The site on this target posed a mixed chemical problem: a broad apolar surface, built from strands and helices and rich in aromatic side chains, was interrupted by acidic and basic residues. A binder had to cover the greasy part while giving each charge a suitable partner. The target was a bacterial diguanylate cyclase, a member of the enzyme family that makes the signaling molecule cyclic di-GMP. All structures and outcomes described here were computed, not measured, and experiments might show different effects on binding.

Target sequence: MEQSRRSGIPMTLLALDLDWFKSINDSLGHQAGDAALRGVADILRARIRRSDRAFRIGGEEFLTFLYGADAERGRQIAEDLRNAVASKPLVPGRPITVSIGVAAYSGDQNWEQWLNRCDQNLYGAKAAGRNAVVG

Starting minibinder sequence: MSKKKKHEFKLAIILGMIVLIAYPPNGLDADEVESILDIWELNGEASEKIYKKLIKFLKKVKEKYGN

Computed backbone of the complex, before any changes:
Amino acid sequence: MEQSRRSGIPMTLLALDLDWFKSINDSLGHQAGDAALRGVADILRARIRRSDRAFRIGGEEFLTFLYGADAERGRQIAEDLRNAVASKPLVPGRPITVSIGVAAYSGDQNWEQWLNRCDQNLYGAKAAGRNAVVG
Amino acid sequence: MSKKKKHEFKLAIILGMIVLIAYPPNGLDADEVESILDIWELNGEASEKIYKKLIKFLKKVKEKYGN
């Protein structure tokens, strides 16, 4: 019952997609693609808190739920994640990056609108040249 | 997985996380949700199995808490 007192507890979604994932698989094989996915997952686990969760949704997409993070904190966490992925040699000889959409729960009417905004920001990050955070 | 099914899966995950926060329970903990939502599976068949387990979990929560 302790957690029920605040209706304003901030929550933020991150949608992450590995950049050029098909190209990684095509040029270096499935083992390289799997290594990239595992590497990103490991970075997510190391960088999010126990109250947060990261989920792999499809072949190359992750959804991360940040409990207690407002927009500013969510963006900071997303940027830290982006930098960590870009700086680690997850696949020898091949730089790996992610694009990230950020959406703090604020002004949305329902969960679907919140998710749609996060997904739109992910598309915006890709359109901005990938290896980017939008939101 | 179709675009529509992927969307429904994401919504189910969001709802599951909200429920876990709202009903932090002796019988509903992060470990149980995590075992259902293991993100390390690499194929689409595993994702559908996880979705079905999540829906079953949410139904159990509804029955238990009357919500």

In the starting model, the binder's first helix supplied most of the interface. Its I14, M17, I18 and I21 covered an apolar area that included target residues L13, F65, W111 and W114, while L11 lay against W111, E112 and L115. K6 and K10 formed salt bridges with target E61, and K10 also paired with D119. From the second helix, L37 met target F55 and W40 lay against A41 and R45. Each mutant below was built on the current lead, and replaced it only if predicted to bind better.

The first mutant carried S47E, in a binder loop. The S47E variant was predicted to lose affinity for the target. S47 had made only a slight contact with target I57, and the model did not place the glutamate reliably. A plausible reason is that a charged side chain gained little beside an apolar isoleucine.

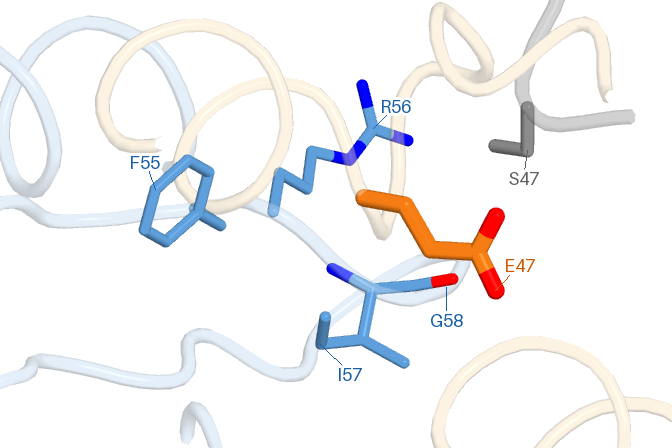
S47E, with the old side chain in gray, the new one in orange and target residues F55, R56, I57 and G58 in blue; the variant is laid onto the earlier design's pose. Throughout, dashed lines are the polar contacts of just the one model drawn; the description keeps to bonds found in a majority of the models.

The next substitution was I13V, on the first helix. Under I13V, predicted binding to the target was worse. I13 had rested against target F55, whereas the position of V13 was uncertain. Valine is smaller than isoleucine, so it may have covered less of this apolar surface.

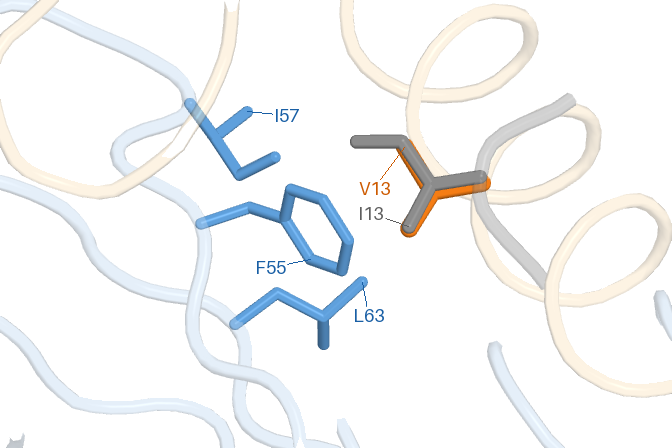
I13V beside target residues F55, I57 and L63.

G44P changed the loop after the second helix. The G44P variant showed unchanged predicted binding, and the current lead was kept. G44 had no steady partner on the target, and P44 made only a marginal contact with R56. So small a change at the interface is consistent with the level result.

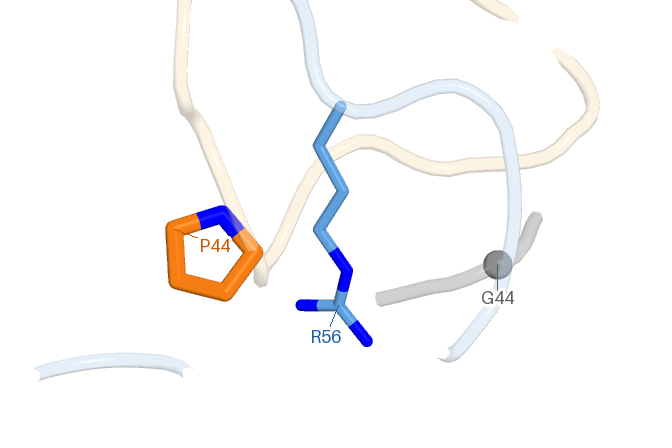
G44P near target residue R56, with the old binder laid onto the new pose.

M1L altered the binder's first residue, in a loop. Benchmarked against the current lead, the M1L variant ranked lower for predicted binding. M1 had grazed target I57, and L1 could not be placed with confidence. Both side chains are apolar, so the contacts do not explain the loss.

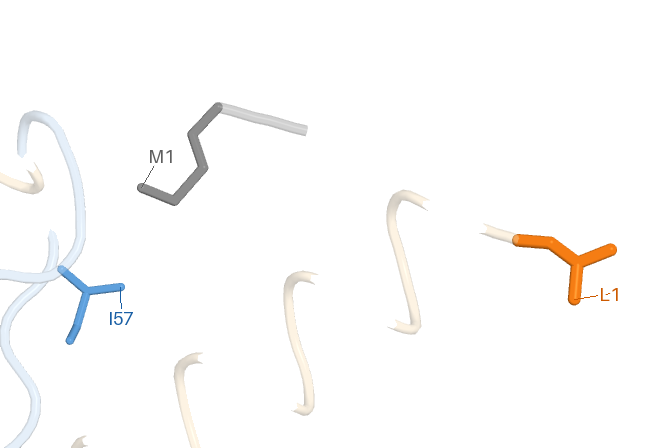
M1L near target residue I57, with the variant laid onto the earlier design's pose.

A triple mutant combined H7R and K10R on the first helix with I39V on the second. Together, these mutations compromised predicted affinity for the target. H7 had hydrogen-bonded to target E112 and touched L115. K10 had paired with E61 and D119 while its chain lay along I57, L63 and L115. I39 had no steady contact. None of the three new side chains was confidently positioned. Both arginines retained or added positive charge near acidic residues, so charge alone does not account for the result, and the three effects cannot be separated.

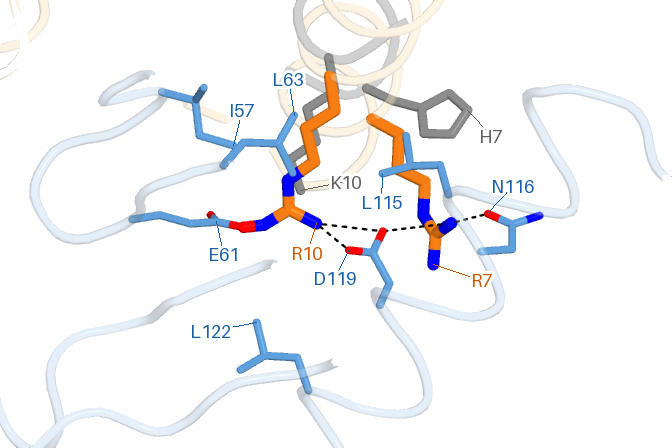
H7R and K10R near target residues I57, E61, L63, L115, N116, D119 and L122.

Another triple mutant joined F9M on the first helix, I39E on the second and G44P in the following loop. The F9M, I39E, G44P variant was predicted to gain a great deal of affinity for the target, and all three substitutions entered the current lead. M9 touched target I57 more lightly than F9 had, and E39, like I39, had no steady target contact. P44 now lay against R56. Elsewhere, I13 reached L63, W40 hydrogen-bonded to the backbone of R56 and E41 met R53, although L11 lost L115. G44P alone had been neutral in the starting design, so the gain probably needed at least one of the other changes; which one remains unresolved.

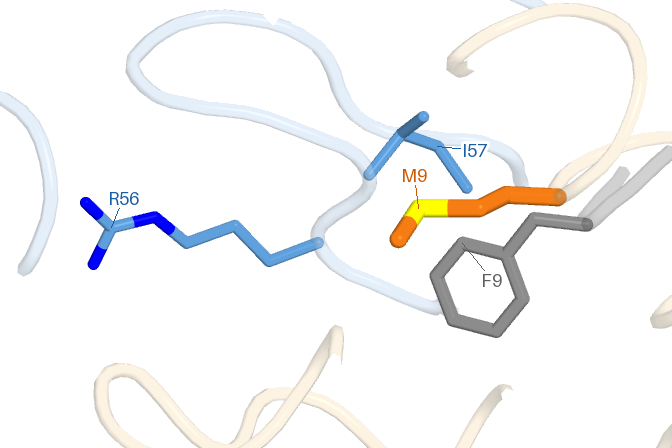
F9M near target residues R56 and I57.

L11H on the first helix was then combined with E34D and L37F on the second. Under these three substitutions, predicted binding to the target was far worse. H11 kept target W111 but lost E112. D34 preserved the salt bridge between E34 and R53, and F37 kept F55 while adding R53. Other contacts disappeared: H7 with E112, I14 with L13 and I18 with M11. Histidine is more polar than leucine and may have suited the apolar surface less well, but the combination hides each substitution's share.

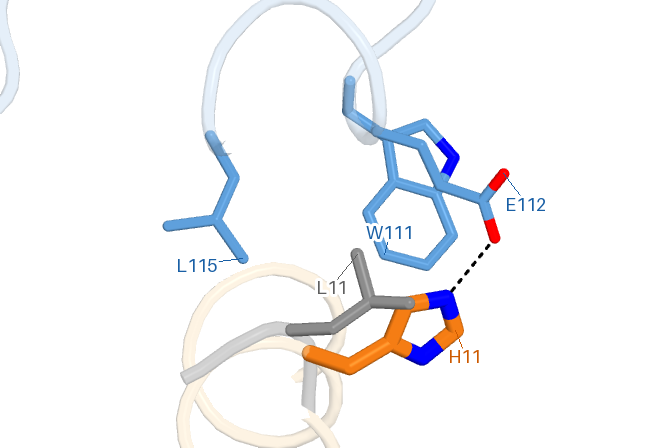
L11H near target residues W111, E112 and L115.

P24K lay at a position modeled within the first helix, away from the target. The P24K variant showed better predicted binding, and K24 was carried forward. Neither proline nor lysine had a steady target contact. The one recorded gain was M17 against target F55, and how a distant substitution could have produced it is not clear from the contacts.

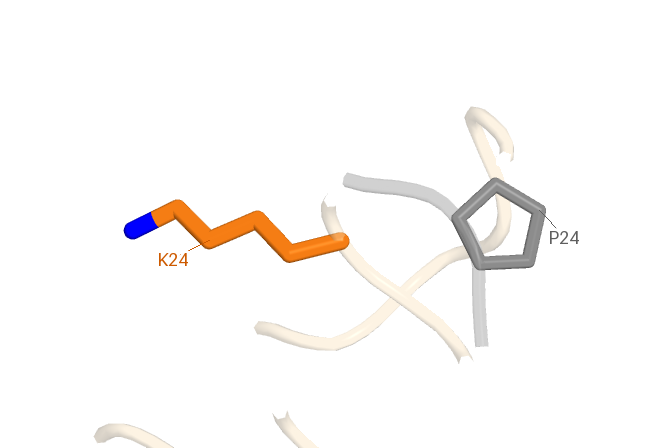
P24K, with no target residue close enough to be drawn.

L11F returned to the first helix. Benchmarked against the current lead, the L11F variant ranked lower for predicted binding. F11 still touched both W111 and E112, as L11 had. The larger aromatic ring may have fitted this spot less well, but the listed contacts do not show why.

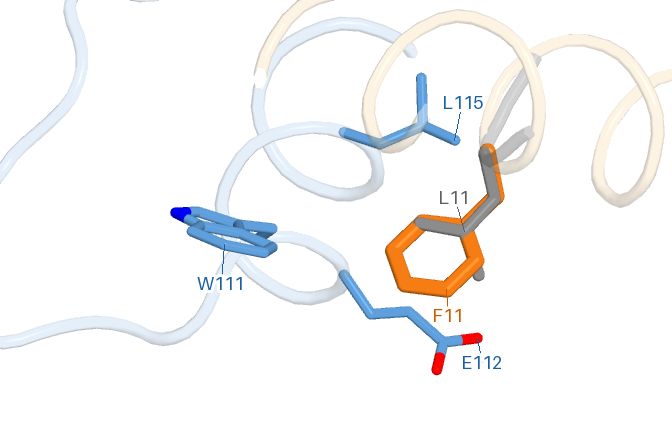
L11F near target residues W111, E112 and L115.

K10H on the first helix was joined by E34G on the second and L42V in the loop beyond it. These mutations severely compromised predicted affinity for the target. In the lead, K10 bridged E61 and D119, and E34 paired with R53. L42 covered A41, R45, A54 and F62, with a backbone-to-backbone hydrogen bond to A54. None of the replacements was placed confidently. Glycine has no side chain to pair with R53, which may have contributed, but the three losses came together.

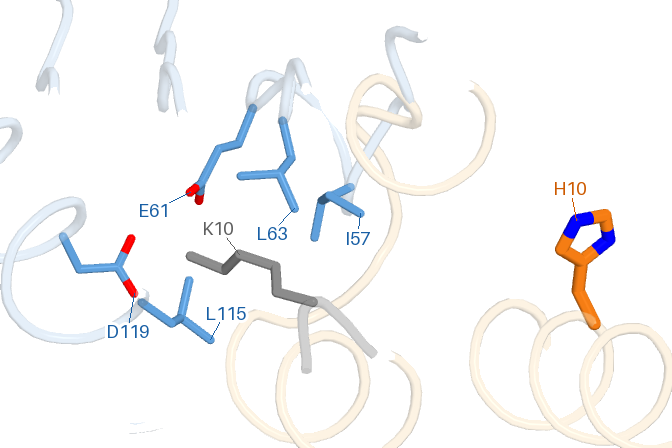
K10H near target residues I57, E61, L63, L115 and D119, with the variant laid onto the earlier design's pose.

L15I on the first helix, S35K on the second and S47E in the later loop formed the next mutant. The L15I, S35K, S47E variant was predicted to lose affinity for the target. I15 kept the contact of L15 with W111, and K35 had no steady partner, like S35. E47 gained contact with I57 and hydrogen-bonded to the backbone of G58, while P44 met R56. These additions did not bring a predicted benefit, and the contacts do not explain why.

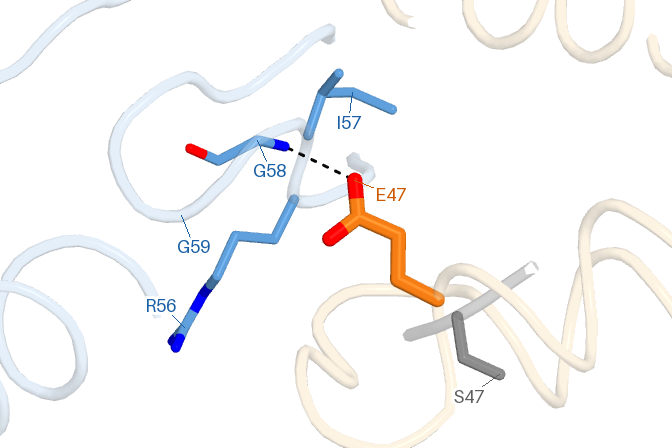
S47E near target residues R56, I57, G58 and G59.

S35K was then tested alone. Under S35K, predicted binding to the target was far worse. Neither serine nor lysine made a steady target contact, so the interface offers no explanation for this large loss.

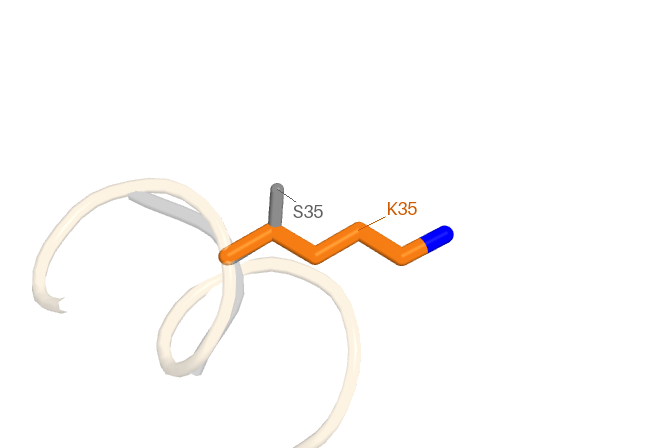
S35K, with no target residue close enough to be drawn.

L15I and S47E next appeared with I50A, on the third helix. The L15I, S47E, I50A variant showed poorer predicted binding. The binder shifted in its modeled pose. I15 kept W111 and added F65, W114 and L115, and E47 again engaged I57 and the backbone of G58. K6, however, lost both I57 and its salt bridge with E61, while H7 exchanged its hydrogen bond to E112 for one to E61. Neither I50 nor A50 touched the target steadily. Losing the K6 salt bridge may have mattered, though no single substitution can be blamed.

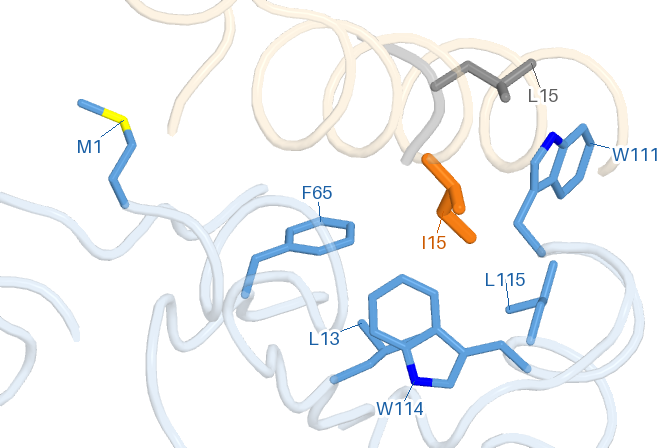
L15I near target residues M1, L13, F65, W111, W114 and L115.

Three first-helix substitutions, K6H, I14E and L15V, were made together. Benchmarked against the current lead, this variant ranked far lower for predicted binding. K6 had touched I57 and paired with E61; I14 had lain among L13, W111, W114 and L115; and L15 had met W111. None of the new side chains had a reliable position. Putting a charged glutamate in I14's apolar surroundings was probably unfavorable, although its effect was not isolated.

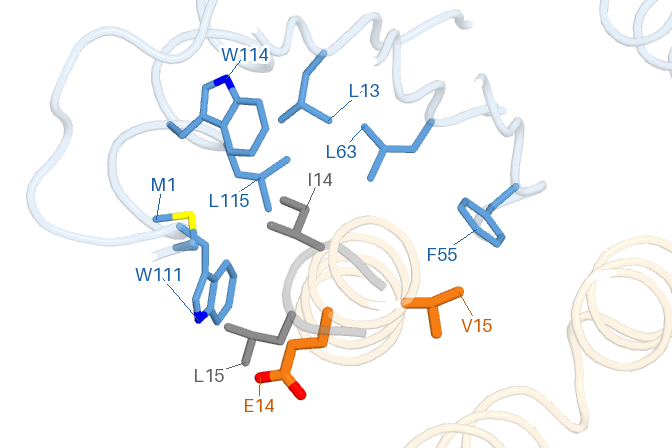
I14E and L15V near target residues M1, L13, F55, L63, W111, W114 and L115.

L20F enlarged another side chain on the first helix. The L20F mutation compromised predicted affinity for the target. Both L20 and F20 made only a slight contact with R53, so the added aromatic bulk gained no visible partner, and the contacts leave the loss unexplained.

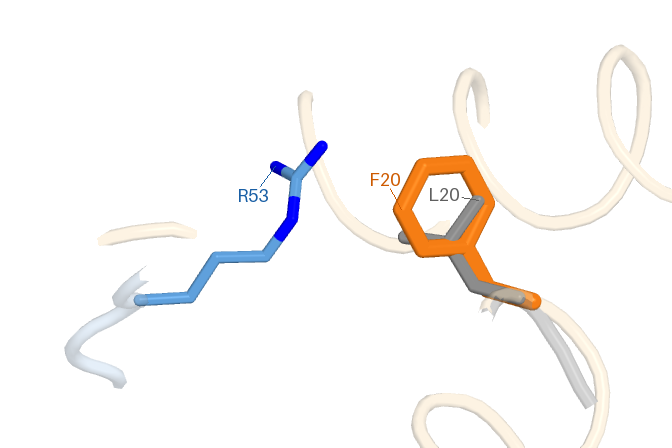
L20F near target residue R53.

L15F and M17W on the first helix were combined with L42Y in the loop. The L15F, M17W, L42Y variant was predicted to lose a great deal of affinity for the target. F15 retained W111. W17 kept R53 and F65 and added M11 and Y67, but lost F55. Y42 lost the steady contacts that L42 had made. L11 traded W111 for L115, I14 lost L13 and I21 lost F65. The three larger side chains may have fitted poorly together, but their effects cannot be divided.

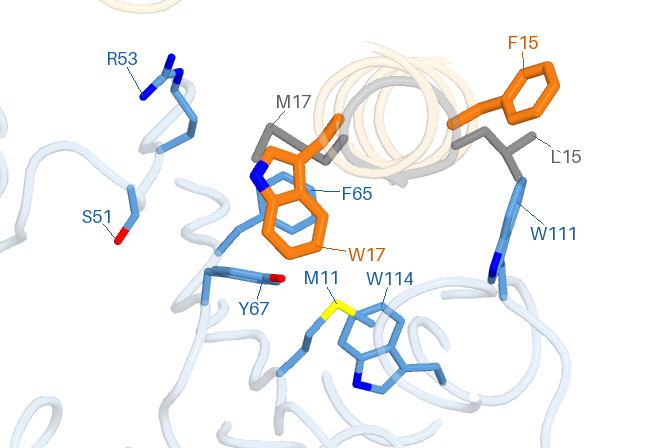
L15F and M17W near target residues M11, S51, R53, F65, Y67, W111 and W114.

K10N tested the first-helix lysine by itself. Under K10N, predicted binding to the target was far worse. N10 still touched I57, L63 and L115, but the salt bridges with E61 and D119 were gone, and M17 lost F55. Asparagine is shorter and uncharged, so the loss of charge pairing is a likely cause.

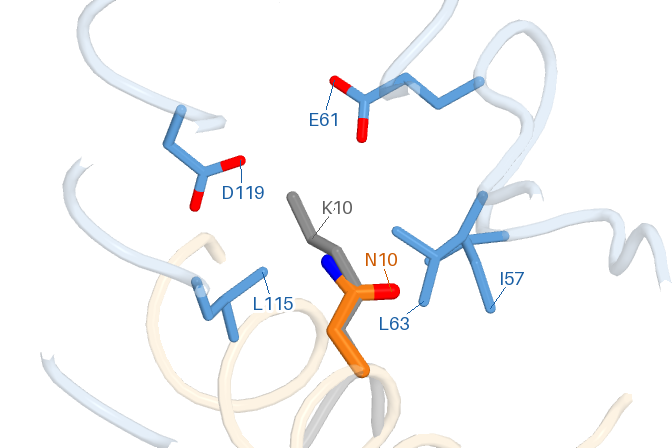
K10N near target residues I57, E61, L63, L115 and D119.

E41L replaced an acidic loop residue. The E41L variant showed far poorer predicted binding. E41 had touched R53 and formed a salt bridge with it, while L41 was not confidently placed. Leucine cannot offer the negative charge that suited this arginine, which probably contributed to the loss.

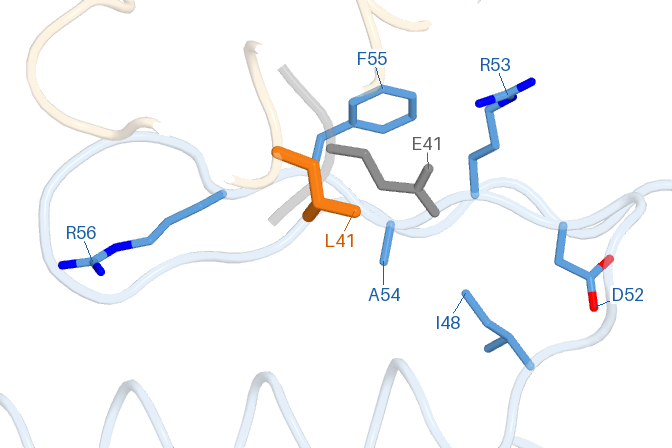
E41L near target residues I48, D52, R53, A54, F55 and R56, with the variant laid onto the earlier design's pose.

The overall best was the lead carrying F9M, P24K, I39E and G44P, predicted to bind far better than the starting design.

Final binder sequence: MSKKKKHEMKLAIILGMIVLIAYKPNGLDADEVESILDEWELNPEASEKIYKKLIKFLKKVKEKYGN

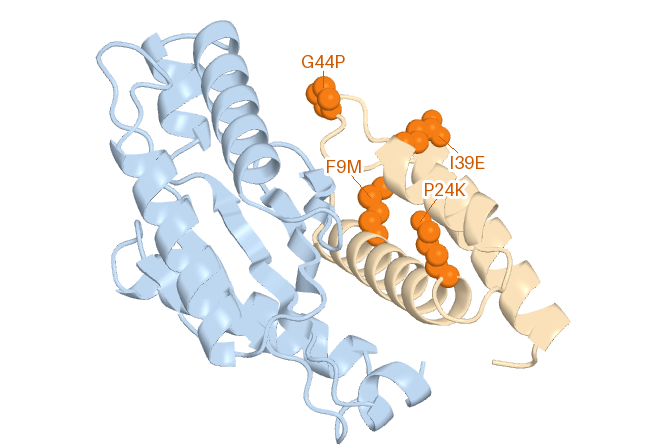
The whole final complex, with the target in pale blue, the binder in pale orange and the side chains that differ from the start shown as orange spheres.

The predictions favor a binder whose first helix presents apolar side chains to this target and places lysine near its acids. K10 is the clearest charged position: asparagine alone was costly, and arginine and histidine appeared only in losing combinations. K6 probably serves a similar role with E61. L11 is favored over phenylalanine, and I13 over valine. I14 lies in apolar surroundings where a charge is best avoided, though I14E was tested only in company. L15 is best left as leucine on present evidence, since isoleucine, valine and phenylalanine all appeared in losing groups. On the other side of the site, target R53 calls for acidic partners: E41 has direct support, while the support for E34 is less certain. L42 is worth keeping as an apolar contact, with the same caution. S47E is best avoided, as it lost alone and in both combinations despite gaining contacts. Finally, contacts are an incomplete guide: S35K was harmful and P24K helpful without either touching the target.